Q: How does the starting design sit on its target? It is a 65-residue minibinder against a pyridoxamine 5'-phosphate oxidase family protein from an unclassified Streptomyces.

Target: MFQNDAFRPLDRQECLRLLAKVPVGRVVYTRQALPAVLPVNFSLDTDASVLLCTSPGADLLRAVDGVVVAFEADDFDAATRSGWSVVVTGRATVVTDPAEQERLSQAGPLSWMPLRDAVFVRIESEMVTGRELGGALGTR

Starting design: MSEDFRKFLAKYLGKSLKSVLIAAKAIGKGDEMKELIKKHEDLDINDKEAMEKFLKEAYDVMFLN

Structure prediction before any mutation:
């Protein structure tokens, strides 16, 4: 069976608008030569980079700094069998500048789990791809 | 309340207005969001009902044609 063409490809602006609507996505990276997936709260910065936060001791920090990773978010409704998904692929960097740390503590992503001394990671939105199933973007 | 708006609320309720403005700028709605924020200069961010009403207007700015 061929890959079905019912998925509508989304452009960059549609993808960014969708990312702005949802609070959780998943970072996909390589840890010890194996794929790893970690759900995270996230937000977009003004340049459309993806910002996420984690604890200072997280394995994520060592695995992704300076490395190309993927970030995925989606929203599917099982009752209507419709929805969308977006993947951002780009270089991840750990935010170390104290002024940026302070700005992000005030206006950056809000972790639903309490984090003391949160550390922020930025994923550049170098490649943004998305797909829509069942016309999800046309009806609220 | 729509499911889309509930998720938007879950993302931004409890955050500063700067958080919403940053997201709006990322999607090309920065100027419109600045205008909305100016209209709400006396908003009490600790008043949950008032913030939810603001966030509904912000949602409309960001996502309605």
């Amino acid at each position: 069976m061929f890959q079905n063409d019912a998925f509508r490809p989304l452009d960059r602006q549609e993808c960014l608008r969708l990312l702005a609507k949802v609070p959780v996505g998943r970072v996909v990276y390589t840890r010890q030569a194996l794929p790893a997936v970690l759900p995270v709260n996230f937000s977009l910065d003004t340049d459309a980079s993806v910002l996420l936060c984690t604890s200072p001791g997280a394995d994520l920090l060592r695995a992704v700094d300076g490395v190309v990773v993927a970030f995925e978010a989606d929203d599917f409704d099982a009752a209507t069998r419709s929805g969308w998904s977006v993947v951002v692929t780009g270089r991840a960097t750990v935010v170390t500048d104290p002024a940026e740390q302070e700005r992000l503590s005030q206006a950056g992503p809000l972790s639903w789990m309490p984090l003391r001394d949160a550390v922020f990671v930025r994923i550049e939105s170098e490649m943004v791809t998305g797909r829509e199933l069942g016309g999800a973007l046309g009806t609220r | 309340m729509s499911e889309d708006f509930r998720k938007f609320l879950a993302k931004y309720l409890g955050k500063s207005l700067k958080s919403v403005l940053i997201a709006a700028k990322a999607i090309g709605k920065g100027d419109e969001m600045k205008e909305l924020i100016k209209k709400h200069e006396d908003l009490d961010i600790n008043d949950k009902e008032a913030m939810e009403k603001f966030l509904k207007e912000a949602y409309d700015v960001m996502f309605l044609n």

A: The structures and binding effects described here may be plausible, but all are computed, not measured. On the binder's first helix, D4 forms salt bridges with target K21 and R140, K7 pairs with target D75, and K11 reaches the target backbone. The second helix lies along target L16, R17, L44 to T46 and A107, while F63 on the fourth rests against target R17, A20 and K21.

Q: With this as the parent sequence, what does the first step, S19A/I37V, do?

A: Binder S19, in the second helix, touches target A107, while I37, in the third, has no stable target contact. The pair is favored by the calculation and becomes the parent sequence. A19 still meets target A107, and binder K15 now does too. Alanine may suit both the helix and that nonpolar neighbor, but neither mutation can be credited alone.

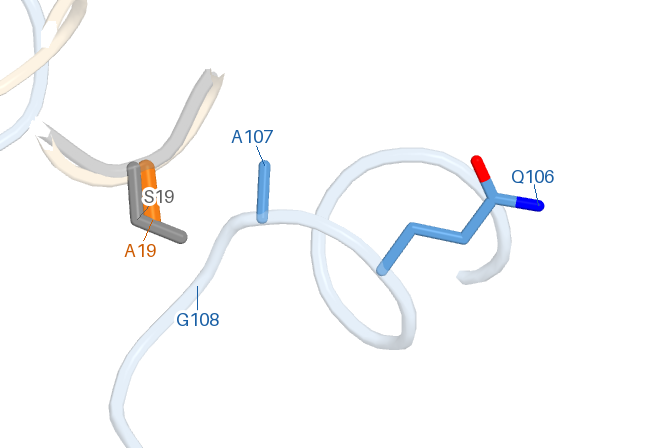
S19A near target Q106, A107 and G108, with the old side chain gray, the new one orange and target residues blue. Each close-up shows one of several predicted models, with close polar atoms joined by dashes; the text follows the consensus of the predictions, so the two can differ.

Q: What about A23P?

A: Binder A23, in the second helix, only grazes target L44. Proline is expected to reduce affinity sharply, and the binder has no reliable placement. Lacking a backbone NH, proline probably disrupts the helix.

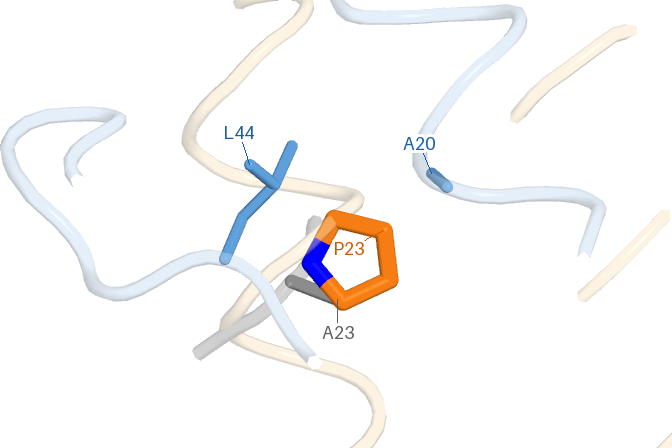
A23P overlaid on the parent pose, near target A20 and L44.

Q: How does K11Y fare?

A: Binder K11 hydrogen-bonds to the backbone of target L19 and V22 and lies against V22, P23 and S43. The calculation strongly disfavors tyrosine and finds no convincing pose. A rigid ring presumably cannot replace a flexible chain whose charged tip donates several hydrogen bonds.

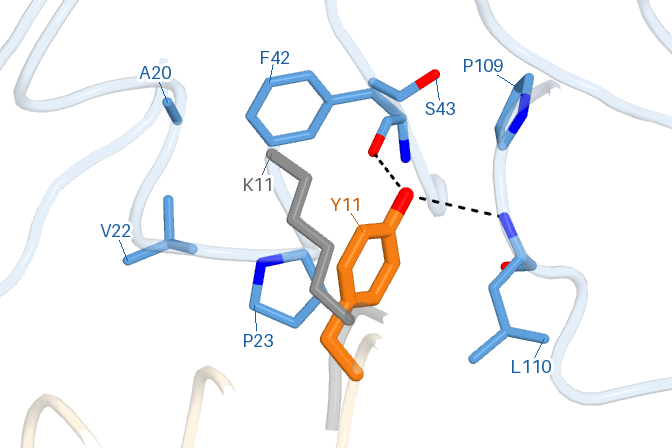
K11Y among target V22, P23, F42 and S43.

Q: And K15D/A23S?

A: Binder K15, in a loop, hydrogen-bonds to the backbone of target Q106 and G108 and touches A107 and L110; binder A23 brushes target L44. This step is expected to reduce affinity greatly, with no dependable pose. Aspartate may be repelled by the carbonyl oxygens that suit lysine, though the serine could contribute.

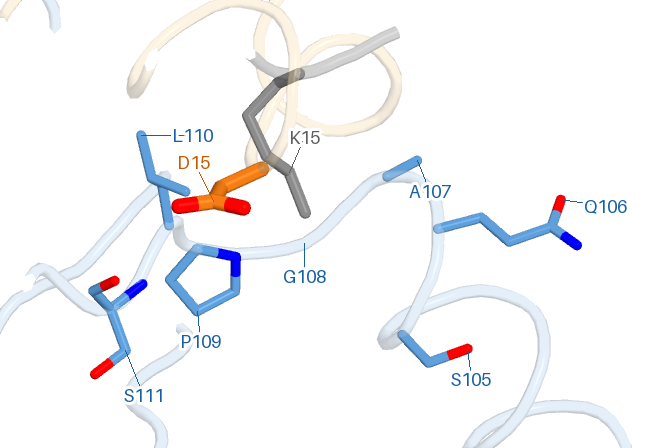
K15D overlaid on the parent pose, beside target Q106 to L110.

Q: What happens with I22F/M62Q?

A: Binder I22 rests on target D45 and T46, while M62, in the fourth helix, skims target R17 and A20. The pair is heavily disfavored by the calculation, and its placement is uncertain. Phenylalanine may be too bulky here, but its effect cannot be separated from the glutamine's.

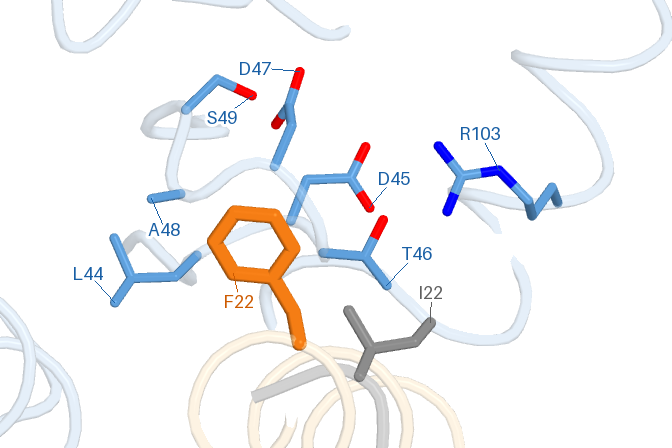
I22F overlaid on the parent pose, near target D45, T46 and R103.

Q: What does L13W/I27H do?

A: Binder loop residue L13 lightly touches target L110, and I27, in the second helix, sits against target L16 and R17. A large reduction in affinity is expected, and no clear pose emerges. Histidine may be too polar for that patch, or tryptophan too large for the loop.

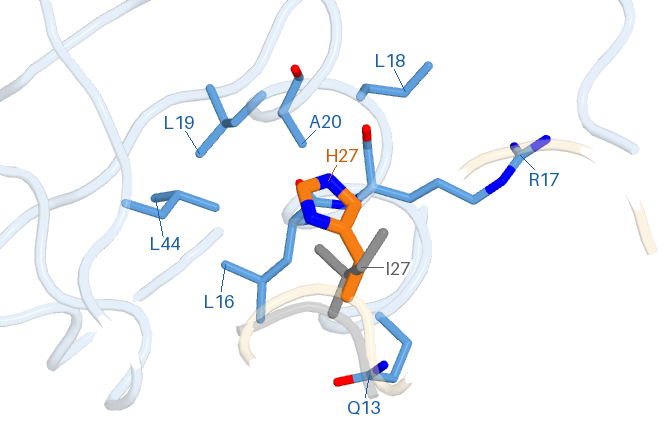
I27H overlaid on the parent pose, near target L16, R17 and A20.

Q: And I27V on its own?

A: This trims one carbon from the side chain facing target L16 and R17. The calculation disfavors it, so the parent sequence stays. Valine retains both neighbors, although binder K15 loses its packing against target A107. Isoleucine probably fills the space more completely.

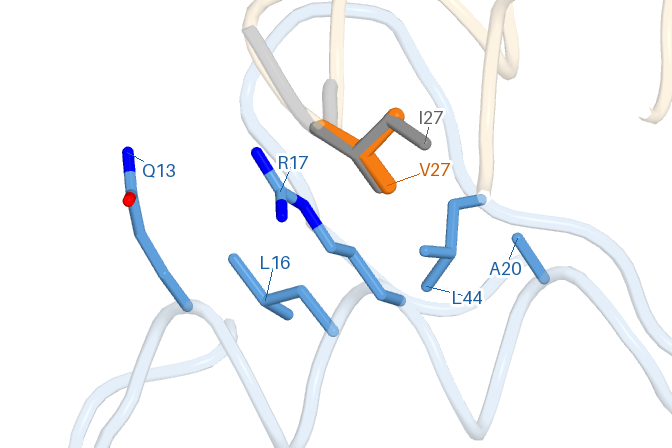
I27V beside target L16, R17 and L44.

Q: How about I22M?

A: Replacing the isoleucine that lies on target D45 and T46 with methionine is expected to reduce affinity. M22 keeps those contacts and adds target A107, and binder A26 gains target A48. However, binder A10 loses its backbone hydrogen bond to target W112, and binder K11 and K15 slip off target S43 and A107, respectively. The longer side chain may shift the binder at the expense of contacts elsewhere.

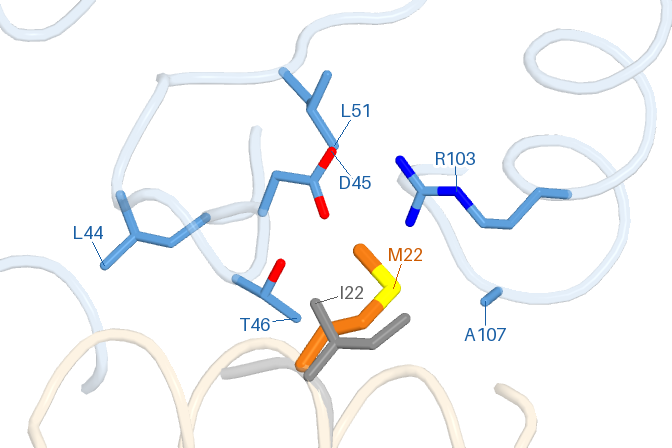
I22M near target D45, T46 and A107.

Q: What comes of E3R/I22N?

A: Binder E3, in the first helix, has no lasting target contact, and I22 meets target D45 and T46. The step is expected to enhance affinity, and both mutations join the parent sequence. R3 forms a salt bridge with target D75, hydrogen-bonds to the backbone of F76 and touches D77, though it also approaches the target's positive R140. N22 retains only target T46. Binder A26 trades target T46 for A48, and the backbone of binder M62 bonds to target R17. A positive charge beside two aspartates is a plausible explanation, but the asparagine's share is unknown.

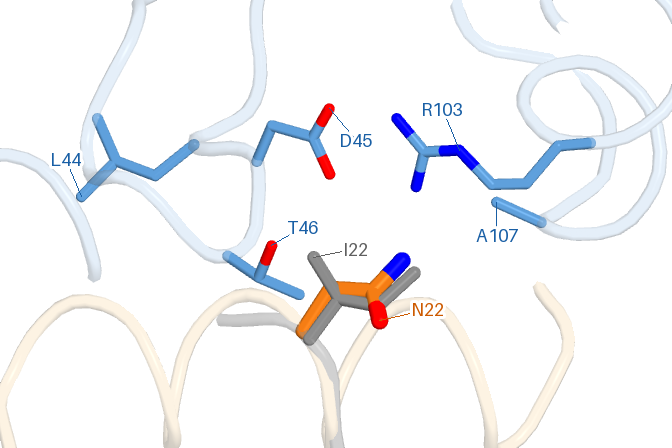
I22N near target D45, T46 and R103.

Q: What about R3E/F8Y?

A: Binder R3 engages target D75 to D77, and F8 shares a backbone-to-backbone hydrogen bond with target K21. The calculation strongly disfavors the pair. E3 finds no stable partner, and Y8 only brushes target A20 and K21. Losing the salt bridge probably hurts, although F8Y prevents a clean test of the reversal.

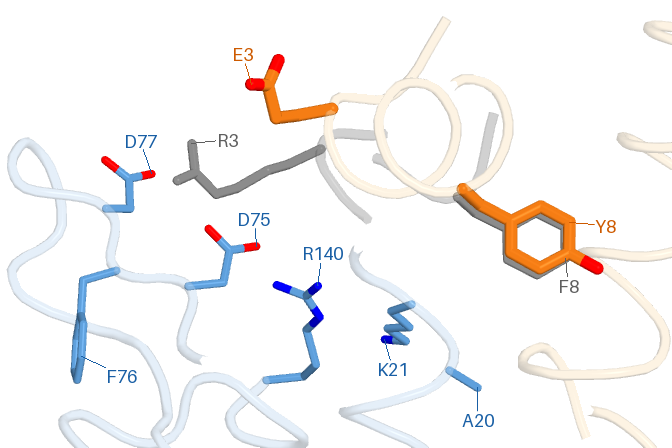
R3E/F8Y with target A20, K21 and D75 to D77.

Q: How does A26S/I27Y turn out?

A: Binder A26 nestles against target L44 and A48, and I27 against target L16 and R17. These mutations are expected to reduce affinity substantially, and no trustworthy pose is found. Serine's polarity or tyrosine's bulk could each spoil a close, largely nonpolar fit.

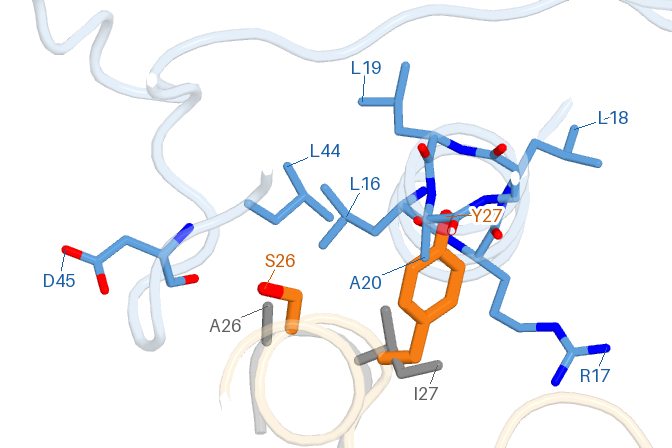
A26S/I27Y overlaid on the parent pose, near target L16, R17 and L44.

Q: What does K11L do?

A: It replaces the lysine that bonds to the backbone of target L19 and V22, and is disfavored by the calculation by a wide margin. Leucine still touches target V22 and P23, but loses the hydrogen bonds and the contact with target S43. Together with K11Y, this suggests that packing cannot substitute for lysine's amino group.

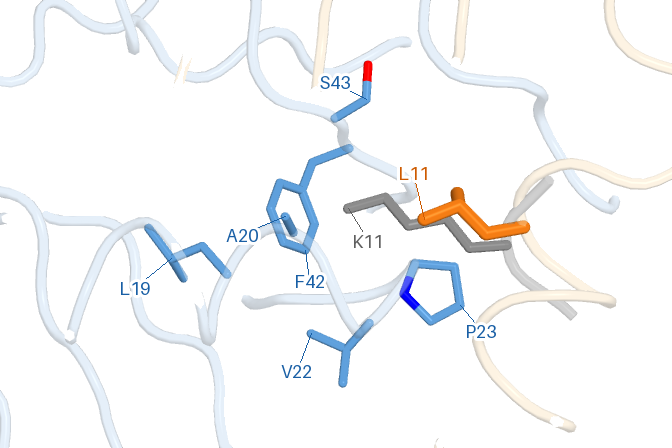
K11L among target L19, V22, P23 and S43.

Q: And K15R?

A: In the current parent sequence, binder K15 makes only glancing contact with target A107, P109 and L110. The calculation favors arginine, which is carried forward. R15 hydrogen-bonds to target S43 and the backbone of A107, G108 and P109, and lies against A107, P109 and L110. Its broad guanidinium group can reach several oxygens at once, which probably outweighs the loss of backbone hydrogen bonds from binder M62 and F63 to target R17.

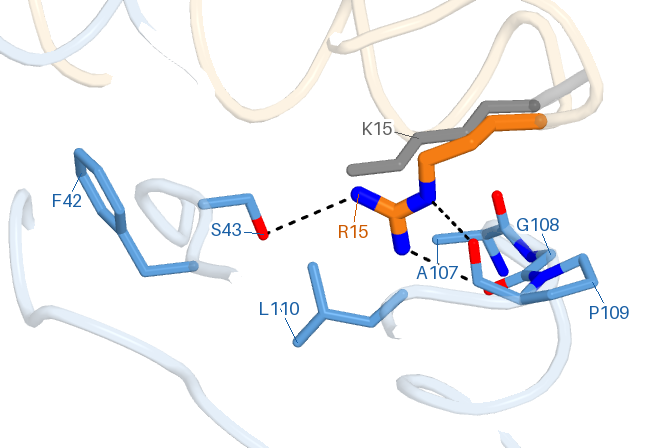
K15R beside target S43 and A107 to L110.

Q: What happens with A26K/F63G?

A: Binder A26 contacts target L44 and A48, while F63 covers target R17, A20 and K21. The step is expected to reduce affinity severely, leaving the pose unresolved. Lysine may not fit where alanine does, and glycine removes the aromatic surface and may loosen the helix; either could be responsible.

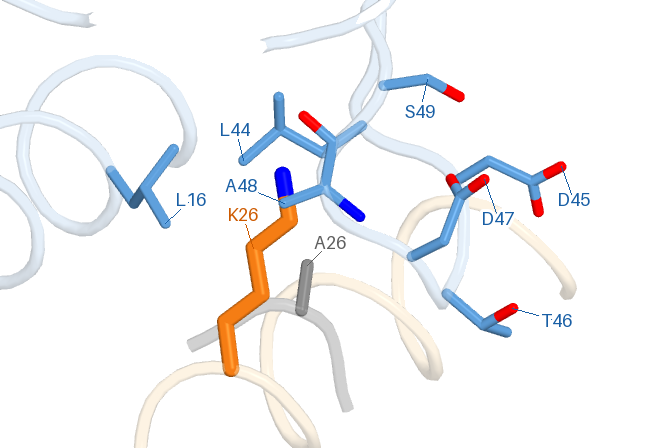
A26K overlaid on the parent pose, near target L16, L44 and A48.

Q: How about K7L/I27S?

A: Binder K7 pairs with target D75, and I27 leans on target L16 and R17. The calculation heavily disfavors this combination. L7 scarcely reaches target K21, V22 and D75, while S27 keeps its neighbors and adds a backbone hydrogen bond to target Q13. Binder Y12 gains a bond to the backbone of target A20, but R3 loses target F76 and D77, and A10 loses target W112. The new bonds apparently cannot offset the missing salt bridge and other losses.

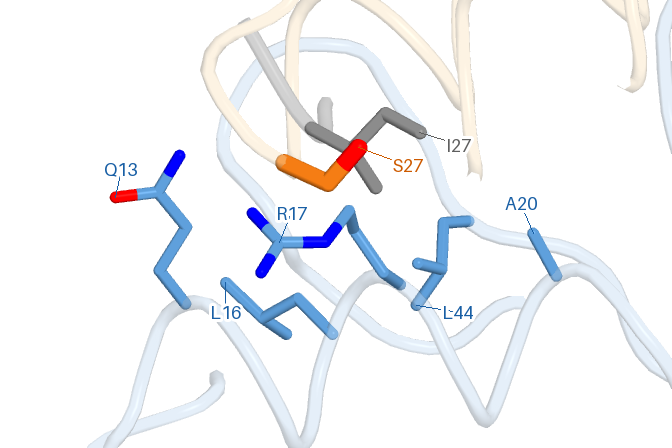
I27S near target Q13, L16 and R17.

Q: What is the effect of A10V?

A: Binder A10, in the first helix, hydrogen-bonds through its backbone to target W112. Valine is expected to reduce affinity greatly. It presses against target W112 without that bond, and binder R15 loses its bonds to target S43 and P109 and its packing on A107. The branched side chain may push the surfaces apart.

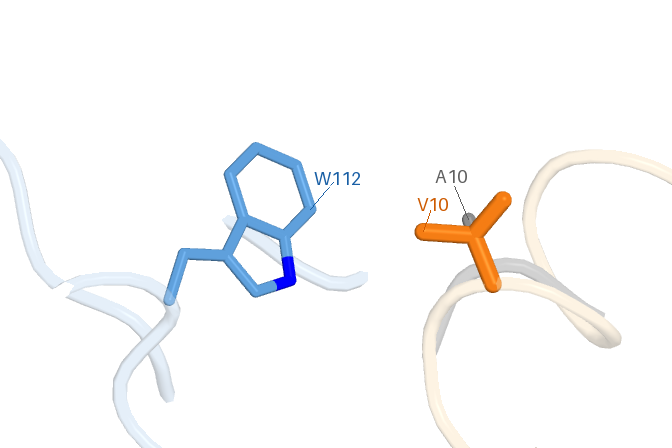
A10V beside target W112.

Q: And R3K/K7N?

A: Binder R3 and K7 both form salt bridges with target D75, and R3 also reaches target F76 and D77. The pair is strongly disfavored by the calculation. K3 keeps only the salt bridge, and N7 touches target P23 instead. Binder F8, A10 and R15 lose hydrogen bonds to target K21, W112 and S43, respectively, though F63 regains its bond to target R17. Weaker anchoring at the acidic patch may let the first helix drift.

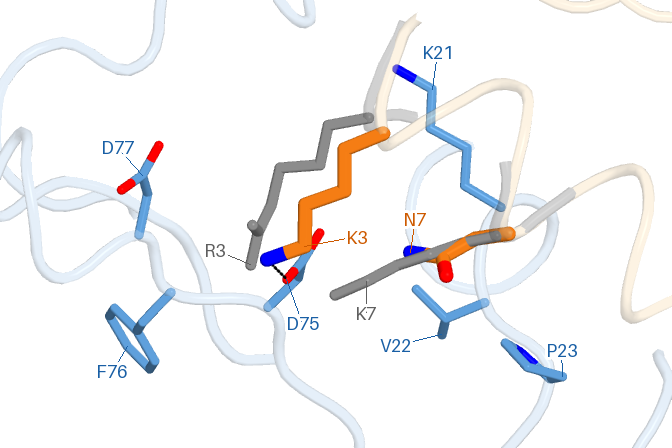
R3K/K7N near target P23 and D75 to D77.

Q: What does F8W/Y59A do?

A: Binder F8 bonds backbone to backbone with target K21, which Y59, in the binder's fourth helix, just grazes. The step is expected to reduce affinity sharply and yields no reliable pose. These contacts do not explain so large an effect; packing within the binder may be disturbed.

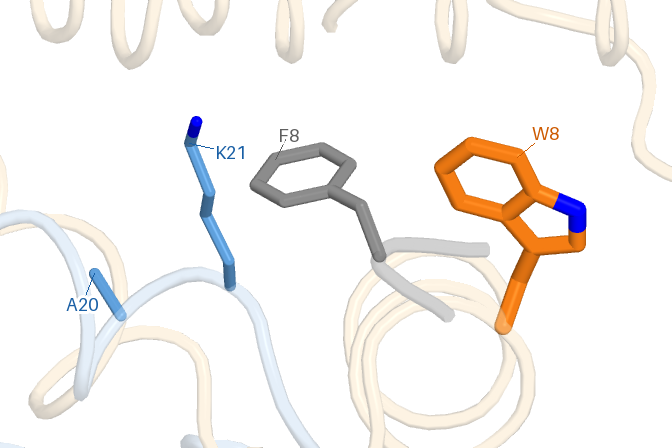
F8W overlaid on the parent pose, near target A20 and K21.

Q: Which design comes out best overall?

A: The one carrying E3R/K15R/S19A/I22N/I37V, which the calculation greatly favors over the start and places on the target with confidence.

Final design: MSRDFRKFLAKYLGRSLKAVLNAAKAIGKGDEMKELVKKHEDLDINDKEAMEKFLKEAYDVMFLN

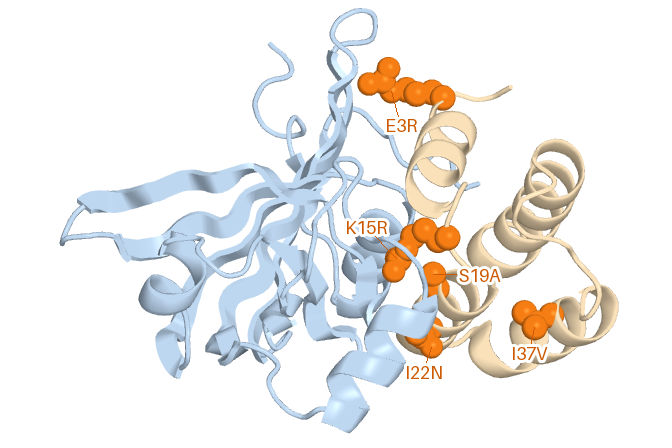
The final complex, with the target pale blue, the binder pale orange and side chains that differ from the start as orange spheres.

Q: What does this target want from a binder?

A: The predictions favor long, positive side chains that donate hydrogen bonds to the target backbone: lysine at binder position 11 for target L19 and V22, and arginine at 15 for target A107 to P109 and nearby S43. They also favor a small alanine at binder position 10, beside target W112, and isoleucine at 27, against target L16 and R17. Single mutations support each of these choices.

With less certainty, because the mutations come in pairs, they favor binder R3 and K7 facing target D75, a small A26 against target L44 and A48, and an aromatic F63 over target R17, A20 and K21. Binder position 22 accepts a compact asparagine beside target T46.

The predictions argue against proline at binder position 23, longer or bulkier side chains at 22, and giving up the positive charges at 3, 7, 11 and 15. A contact gained locally is no assurance of better predicted affinity when hydrogen bonds are lost elsewhere.